The target was Peptidase M15 from Vibrionaceae, possibly a single domain of it: MPIEGKYFKAHELACKCCGKHGVTQDLVNRLDLLRELWGKPIVLSSAYRCRNHPEERHKDTVGRHVQGIAVDIKYTGGELIELIALAKSLGFKGFGIAKTFLHIDLRKQDRYSVWFYN

The starting binder was this nanobody, numbered sequentially along its chain: QVQLVESGGGLVQPGGSLRLSCAASGFTISERINYWVRQAPGKGPEWLSHMLPDGITKKYTDSVKGRFTISRDNAKNTLYLQMNSLKPDDTAVYYCVAIETRDTLKLYWGQGTQVTVSS

Structure prediction before any mutation:
Amino acid sequence: MPIEGKYFKAHELACKCCGKHGVTQDLVNRLDLLRELWGKPIVLSSAYRCRNHPEERHKDTVGRHVQGIAVDIKYTGGELIELIALAKSLGFKGFGIAKTFLHIDLRKQDRYSVWFYN
Amino acid sequence: QVQLVESGGGLVQPGGSLRLSCAASGFTISERINYWVRQAPGKGPEWLSHMLPDGITKKYTDSVKGRFTISRDNAKNTLYLQMNSLKPDDTAVYYCVAIETRDTLKLYWGQGTQVTVSS
Repeated sequence: MPIEGKYFKAHELACKCCGKHGVTQDLVNRLDLLRELWGKPIVLSSAYRCRNHPEERHKDTVGRHVQGIAVDIKYTGGELIELIALAKSLGFKGFGIAKTFLHIDLRKQDRYSVWFYN
Repeated sequence: QVQLVESGGGLVQPGGSLRLSCAASGFTISERINYWVRQAPGKGPEWLSHMLPDGITKKYTDSVKGRFTISRDNAKNTLYLQMNSLKPDDTAVYYCVAIETRDTLKLYWGQGTQVTVSS
């Protein structure tokens, strides 16, 4: 059975280019808690990505979406700062900020990584 | 040894107040997400309120909003739930929970304390 959670079903977590599954159980467990504590729906624009995904196939290194430890969350307005605070408290260490989505990931490191998409 | 110990439950009349305490040992409670859950007889667990490590960001479920207050004393390593305007429907076992997120996700539960709201 593909990995899924209480709030995030297998099809939501699969690679959008090929349908393959690859998220870790730890990621899904933390996403379920994020959703529970957020108290309203969380919409993913991306989760697992295979090596052939358009955003991944040209990279020399394995991205966090390919590792199955990242998601992109759609957000609006002031939700951004609240989502970051909650995700930080749930152990997420990577934060990529775009105008309409927030990338979070479970990279193993002591410090936080924050960057902006164009 | 990680432990959470709830206290402060008991019998109270409708409209009364109680203050629940949750003493943590073996870890620093302010480094975790803390929350209160209750379980009434024959029902599933109901999340009531949580507080983030910053001690400022708090949320409450609608059924207790305005009546219950979550707080924390970091020097005493203790979480609190002030419960005002208690109703018979608040009768339940109340648990505190701390979420550990370093390495693997882990939830620490207390033993629970009984709150009974009855004439």

All structures and effects on binding described here were computed, and however believable they look, none was measured.

## Variant 1: position 33

Ile33Leu, in the binder's CDR1, ranked higher than the starting design and was kept. Isoleucine had lain against the target's Leu37, Ser89 and Leu90, a largely hydrophobic patch on its helices. Leucine retained only Leu37 and Ser89, but other binder residues gained contacts: Tyr35 with target Leu33, framework Trp47 with target Leu37, and Thr101 with target Gly91. Moving the side chain's branch away from the backbone probably let the surfaces settle together better.

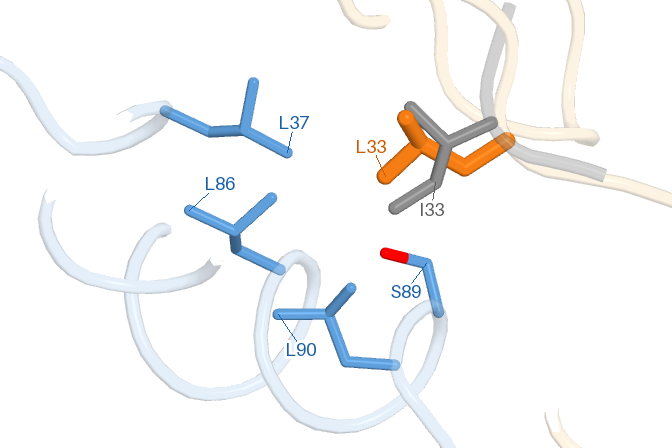
Ile33Leu beside target Leu37, Leu86, Ser89 and Leu90, with the old side chain gray, the new one orange and target residues blue. In every panel, a dashed line is a polar contact in that particular model; the description keeps to bonds found in a majority of the models.

## Variant 2: positions 33, 103 and 105

Leu33Val/Asp103Thr/Leu105Trp ranked far lower than the best design so far. In CDR3, the backbone of Asp103 had hydrogen-bonded to target Arg30, while Leu105 had made a backbone bond to target Asp26 and nestled against Asn29, Arg30 and Leu33. The binder now sat differently. Its Trp105 met target Glu4, Gly5 and Lys6, its Val33 only grazed target Asn29, and its Thr103 had no lasting partner. No single swap could be blamed.

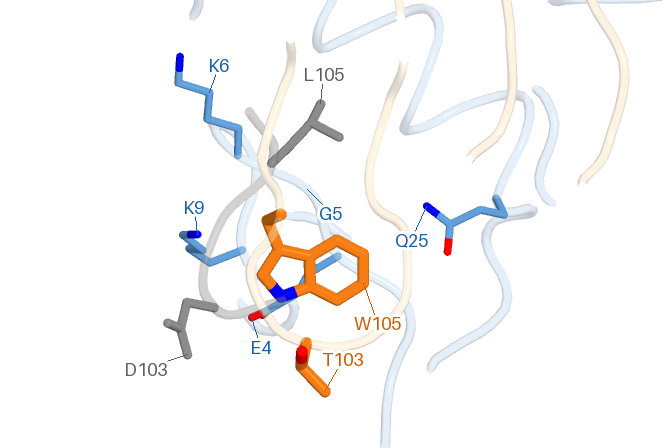
Leu105Trp and Asp103Thr near target Glu4, Gly5 and Lys6, with the earlier binder laid onto the new pose.

## Variant 3: positions 33, 105 and 107

Leu33Ile/Leu105Ile/Leu107Val also fell far lower in the ranking. With isoleucine back at binder position 33, the contacts gained in variant 1 disappeared. Ile105 still touched target Arg30 and Leu33 but lost Asn29 and the bond to Asp26, and Val107 gave up a faint contact with target Leu33. Binder Leu52 and Thr101 picked up target Ser89, apparently too little compensation. All the new side chains branched next to the backbone, which may have suited this surface poorly.

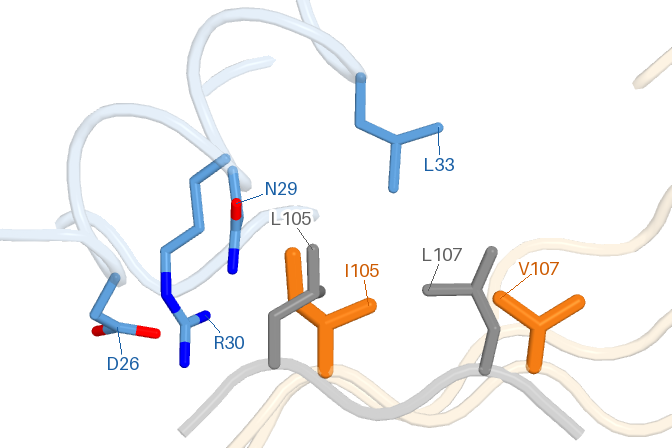
Leu105Ile and Leu107Val with target Asp26, Asn29, Arg30 and Leu33.

## Variant 4: positions 99, 101 and 105

The CDR3 swaps Ile99Phe/Thr101Val/Leu105Tyr ranked far lower, and no reliable complex was predicted. Binder Ile99 had rested on target Leu33 and Leu90, and Thr101 had touched target Leu90 and Gly91 while its backbone bonded to Arg30. Rings at binder positions 99 and 105 may have crowded target Leu33, although losing the threonine hydroxyl could also have mattered.

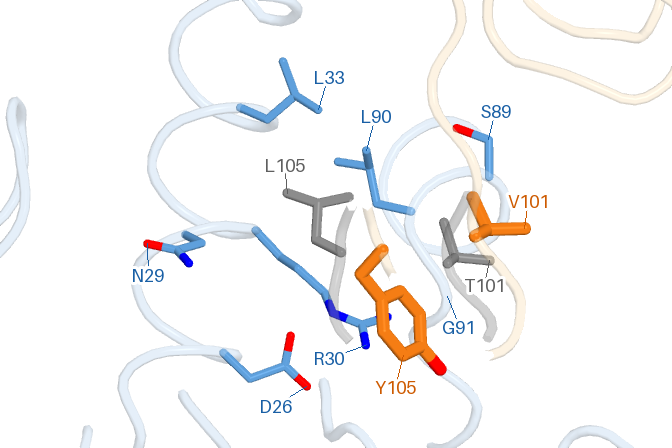
Leu105Tyr and Thr101Val with target Asp26, Asn29, Arg30, Leu33 and Ser89 to Gly91.

## Variant 5: position 53

Pro53Gln, in CDR2, ranked lower. Proline had only brushed target Ser89, whereas glutamine lay against it and hydrogen-bonded to its backbone and side chain. Binder Leu52 and Thr101 also gained contacts with that serine, and Lys59 bonded to the backbone of target Leu37. However, the contacts that binder Tyr35, Trp47 and Thr101 had gained in variant 1 were lost. The new polar bonds may have been worth less than the packing they displaced.

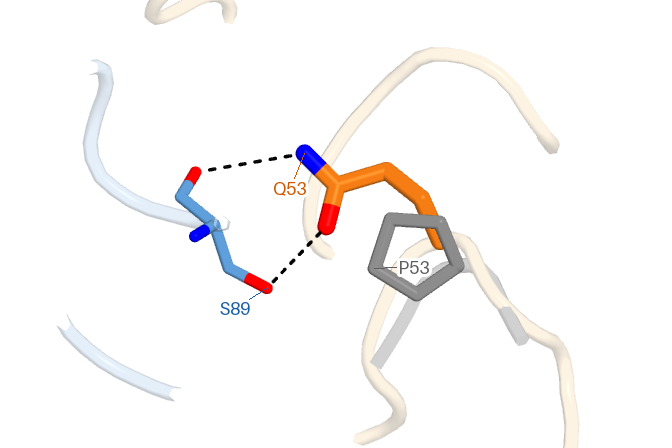
Pro53Gln next to target Ser89.

## Variant 6: position 99

Ile99Val ranked higher and, added to Ile33Leu, became the best design so far. Isoleucine at this CDR3 position had reached target Leu33 and Leu90, while valine, one carbon smaller, touched only Leu33. A lost contact did not itself explain the gain. Possibly the spot was tight, and the smaller side chain eased crowding while staying hydrophobic.

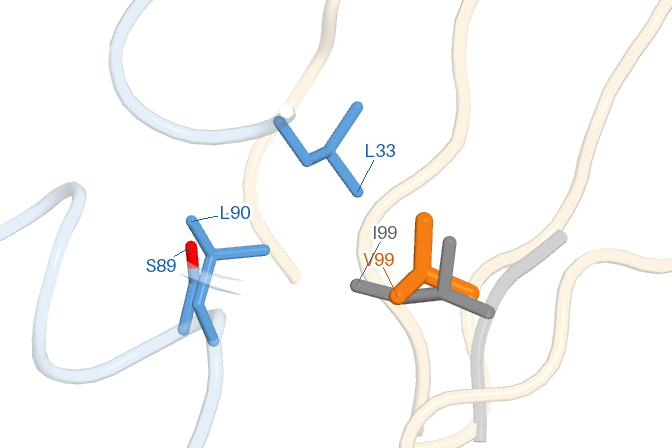
Ile99Val with target Leu33, Ser89 and Leu90.

## Variant 7: position 102

Arg102Ser left the ranking about where it was and was not adopted. Neither residue made a lasting contact with the target. Although this CDR3 position lay between residues that bonded to target Arg30, its side chain probably faced solvent, where size and charge mattered little.

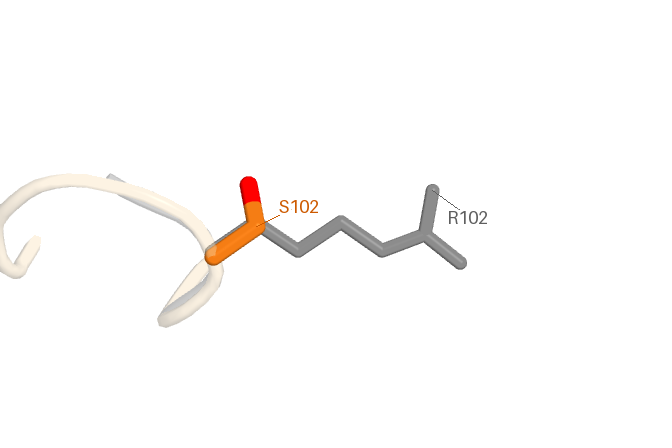
Arg102Ser, with no target residue close enough to be drawn.

## Variant 8: position 101

On its own, Thr101Asp ranked far lower, leaving the binder without a dependable placement. Threonine had sat against target Leu90 and Gly91, at the end of a helix, with its backbone bonded to target Arg30. Aspartate could in principle have made the same backbone bond, so the side chain was the likely problem. A carboxylate is costly to strip of water and would have been a poor neighbor for leucine.

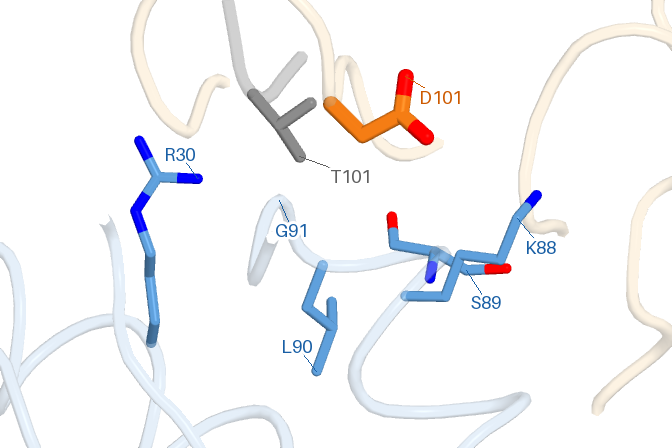
Thr101Asp with target Arg30, Lys88, Ser89, Leu90 and Gly91.

## Variant 9: positions 28, 34 and 53

Thr28Asn/Asn34Met/Pro53Gln ranked higher, and all three swaps were carried forward. Binder positions 28 and 34, in CDR1, had no steady target contact before or after. Gln53 leaned on target Ser89 and bonded to its backbone. Binder Leu52 gained that serine too, binder Leu33 traded it for target Leu90, and Thr101 lost target Gly91.

Pro53Gln alone had ranked lower, though before Val99 was present, so the credit could not be assigned. The CDR1 swaps may have acted indirectly, through the loop's shape.

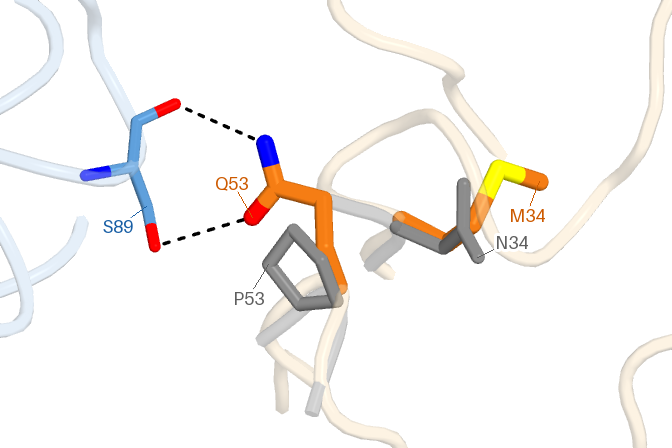
Pro53Gln and Asn34Met, with target Ser89.

## Variant 10: positions 52, 101 and 107

Leu52Ile/Thr101Glu/Leu107Ser ranked far lower than the new best design so far and yielded no trustworthy pose. Binder Leu52 had covered target Ala85 and Ser89, and Leu107 had skimmed target Leu33. Glutamate at binder position 101 again put an acid where threonine had met target Leu90. That made it the chief suspect after variant 8, though the other swaps were not cleared.

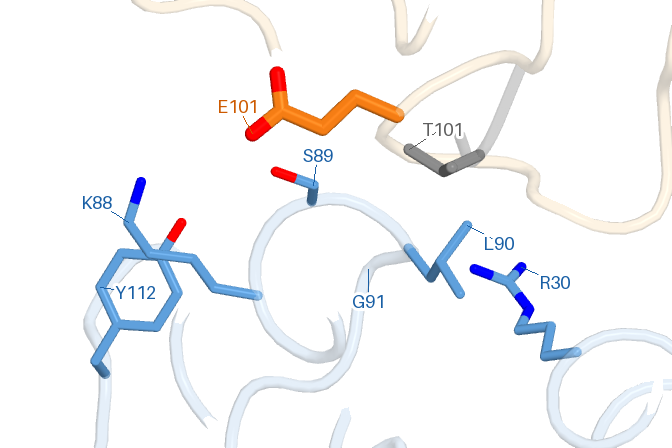
Thr101Glu near target Arg30, Lys88, Ser89 and Leu90, with the variant laid onto the earlier design's pose.

## Variant 11: position 33

With Leu33Met, the binder ranked lower. Methionine touched target Leu37 and Leu90 just as leucine had, so the contacts did not account for the drop. An unbranched, flexible side chain may have filled the space less snugly, or given up more freedom on binding.

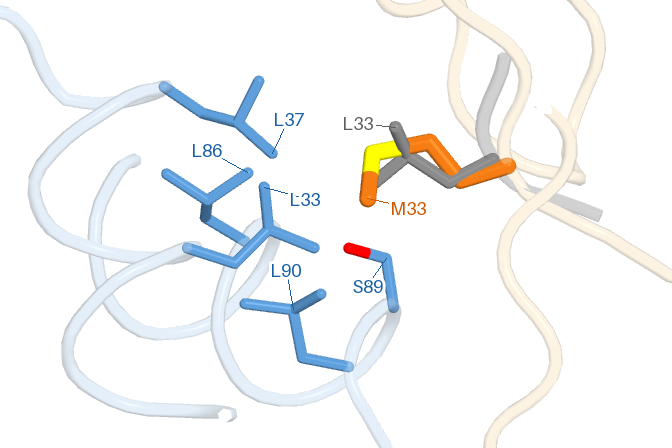
Leu33Met among target Leu33, Leu37, Leu86, Ser89 and Leu90.

## Variant 12: positions 33, 35 and 52

Leu33Thr/Tyr35Arg/Leu52Phe dropped far lower, and the prediction could not settle on a binding mode. The binder's Leu33 and Tyr35 had together covered the target's Leu33, Leu37 and Leu90. Threonine and arginine brought a hydroxyl and a positive charge to that oily patch, while Phe52 added bulk where leucine had met target Ala85 and Ser89. Any of these could have spoiled the fit.

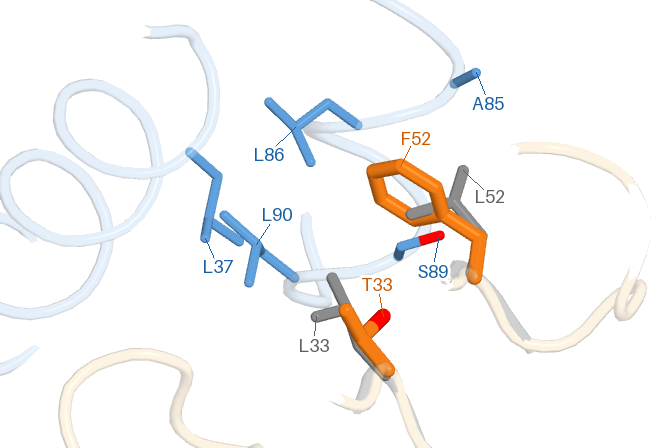
Leu52Phe and Leu33Thr near target Leu37, Ala85, Leu86, Ser89 and Leu90, with the variant laid onto the earlier design's pose.

## Variant 13: position 33

The single swap Leu33Phe ranked far lower. The ring stayed on target Leu37 and reached Leu86 and Ser89, but it lost the contact leucine had made with target Leu90. Since isoleucine and methionine had also trailed leucine, this binder position appeared to select for shape as well as hydrophobicity. A broad, rigid ring was probably too much for the space.

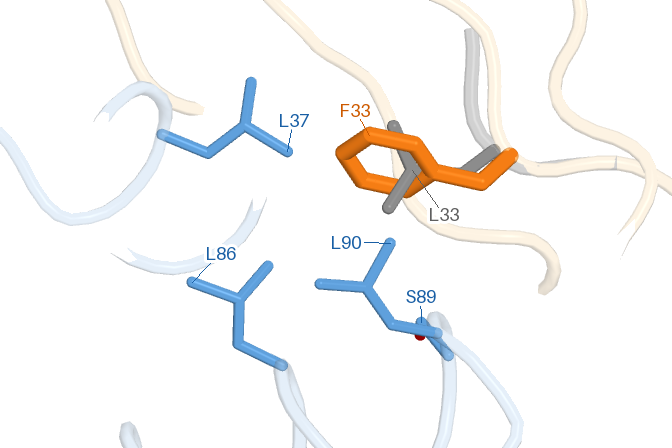
Leu33Phe against target Leu37, Leu86, Ser89 and Leu90.

## Variant 14: positions 33, 35 and 104

A far lower rank followed Leu33Gln/Tyr35Phe/Thr104Arg, for which no convincing complex emerged. Glutamine put a polar amide where the binder's leucine had met target Leu37 and Leu90, a plausible cause. But binder Tyr35 also lost its hydroxyl, and arginine replaced a threonine that had touched target Asp26. Any attraction between that arginine and the aspartate did not rescue the combination.

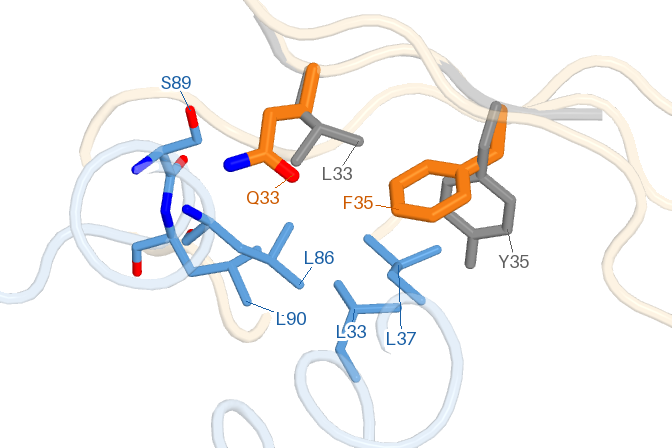
Leu33Gln and Tyr35Phe near target Leu33, Leu37 and Leu90, with the variant laid onto the earlier design's pose.

## Variant 15: position 59

Lys59Ile, in CDR2, ranked far lower. The lysine had hydrogen-bonded to the backbone of target Trp38, near the end of a helix, where exposed carbonyls welcome a positive group. Isoleucine, shorter and with no side-chain donor, made no steady contact. Binder Leu33 also let go of target Leu90, and binder Leu52 of target Ser89, suggesting that the lysine had helped hold the surrounding interface in position.

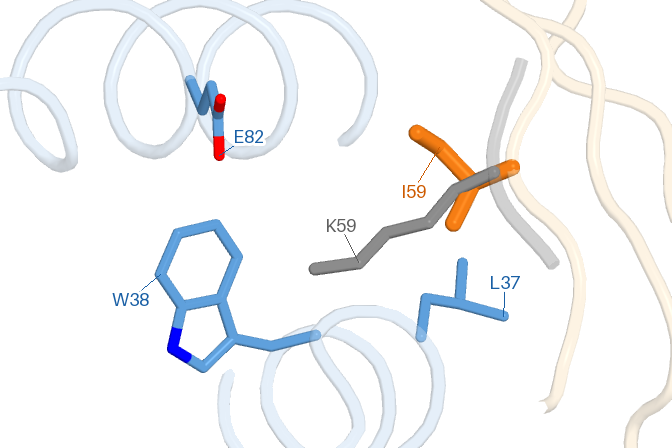
Lys59Ile near target Leu37, Trp38 and Glu82.

## Variant 16: positions 32, 33 and 53

Arg32Tyr/Leu33Ile/Gln53Pro came out far lower. Neither residue at binder position 32 engaged the target steadily. Ile33 added target Ser89 to Leu37 and Leu90, while Pro53 lost the bond to that serine. Binder Trp47 came off target Leu37, and Leu52 slid from target Ala85 and Ser89 to Leu86. Isoleucine at position 33 had coincided with the missing Trp47 contact before, so it probably contributed, though it was not isolated here.

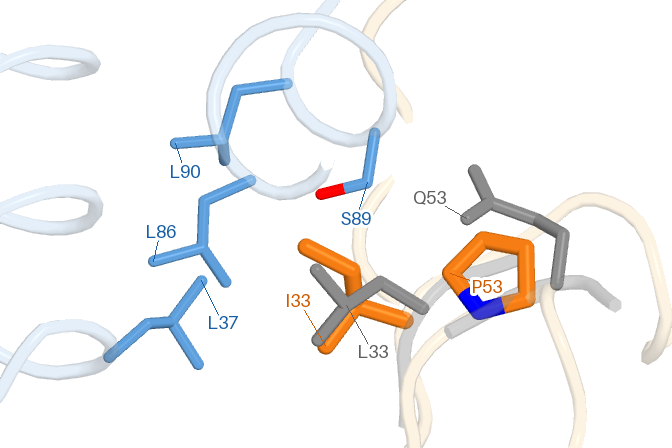
Leu33Ile and Gln53Pro with target Leu37, Leu86, Ser89 and Leu90.

## Variant 17: position 107

Leu107Arg ranked lower. This CDR3 leucine had only just reached target Leu33, and arginine made fuller contact with it. Yet the arginine formed no salt bridge with nearby target Glu36. An unpaired charge at the rim of a hydrophobic patch may have cost more than the closer contact returned.

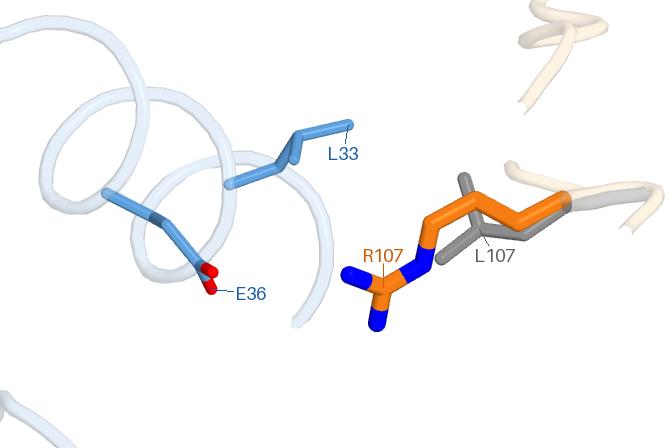
Leu107Arg beside target Leu33 and Glu36.

## Variant 18: position 53

Gln53Pro alone ranked about level with the best design so far, which stayed in place. Proline gave up the bond to the backbone of target Ser89, and binder Leu52 lost that serine as well. In exchange, binder Leu33 regained it and Thr101 regained target Gly91. The glutamine's bond thus seemed dispensable, pointing to Thr28Asn, Asn34Met or both for the gain in variant 9, and to the CDR1 swaps for the loss in variant 16.

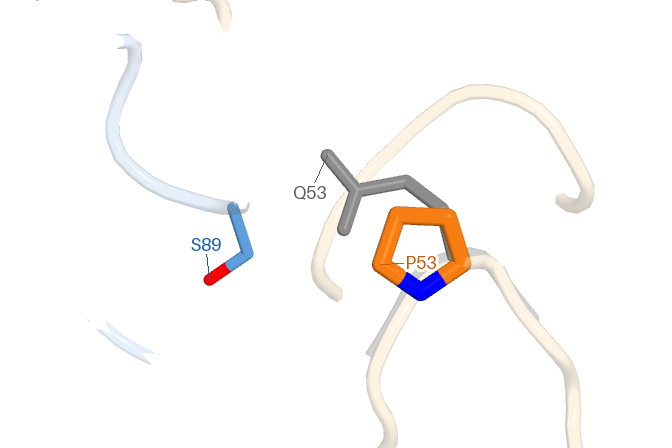
Gln53Pro next to target Ser89.

## Variant 19: positions 52, 101 and 105

Leu52Val/Thr101Ala/Leu105Pro ranked far lower, with no credible docked arrangement. Valine and alanine shortened binder side chains that had reached target Ala85, Ser89 and Leu90. Proline removed the leucine that had lain along target Asn29, Arg30 and Leu33, and having no backbone NH, it may also have broken the bond to Asp26. The separate costs could not be told apart.

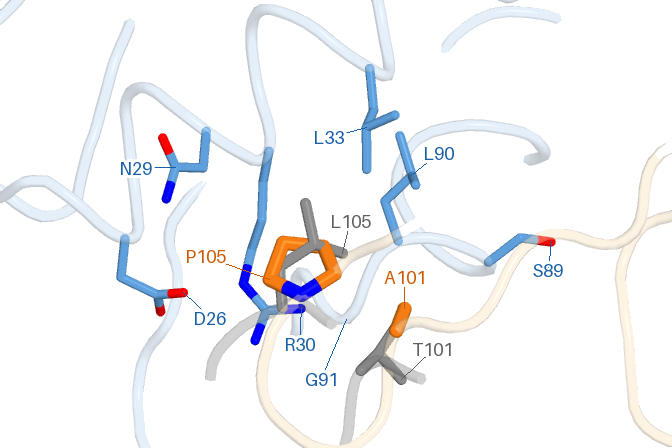
Leu105Pro and Thr101Ala with target Asp26, Asn29, Arg30, Leu33 and Ser89 to Gly91.

## The resulting design

Variant 9 was the overall best. It carried Thr28Asn/Ile33Leu/Asn34Met/Pro53Gln/Ile99Val, ranked far higher than the start and had a confidently predicted interface.

Its sequence was: QVQLVESGGGLVQPGGSLRLSCAASGFNISERLMYWVRQAPGKGPEWLSHMLQDGITKKYTDSVKGRFTISRDNAKNTLYLQMNSLKPDDTAVYYCVAVETRDTLKLYWGQGTQVTVSS

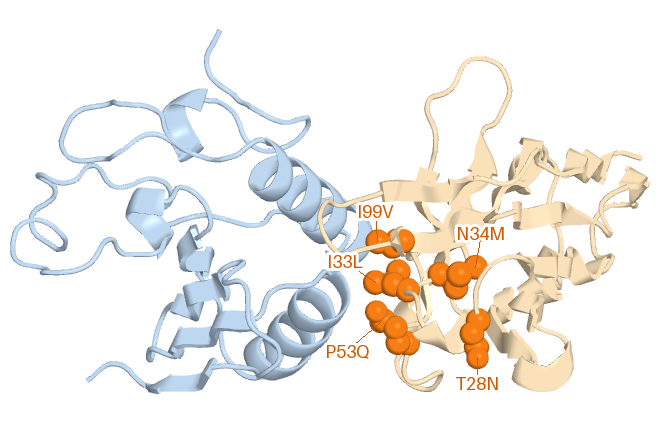
The whole final complex, with the target pale blue, the binder pale orange and the side chains that differ from the start as orange spheres.

The predictions favored a binder that covered the target's helical patch of Leu33, Leu37 and Leu90 with closely fitted hydrophobic side chains. At binder position 33, leucine beat isoleucine, methionine and phenylalanine, and at 99, valine beat isoleucine. Binder Tyr35, Trp47 and His50 gathered around target Leu37, while Leu52 covered target Ala85 and Ser89, although none of these was changed alone.

Around that patch, the predictions favored binder Lys59, whose long side chain donated a hydrogen bond to the backbone of target Trp38, and a small, uncharged threonine at 101. CDR3 held target Arg30 through the backbones of Thr101 and Asp103, and target Asp26 through that of Leu105, a residue replaced only in combinations that ranked far lower. Binder position 102 accepted serine, position 53 took glutamine or proline in the final setting, and Asn28 and Met34 seemed worth keeping as a pair despite making no steady contact.

The swaps to avoid, by these predictions, were an aromatic ring at binder position 33, an acid at 101, arginine at 107 and the loss of the donor at 59. Added contacts often came with a lower rank, so the fit of the whole hydrophobic patch appeared to be the better guide.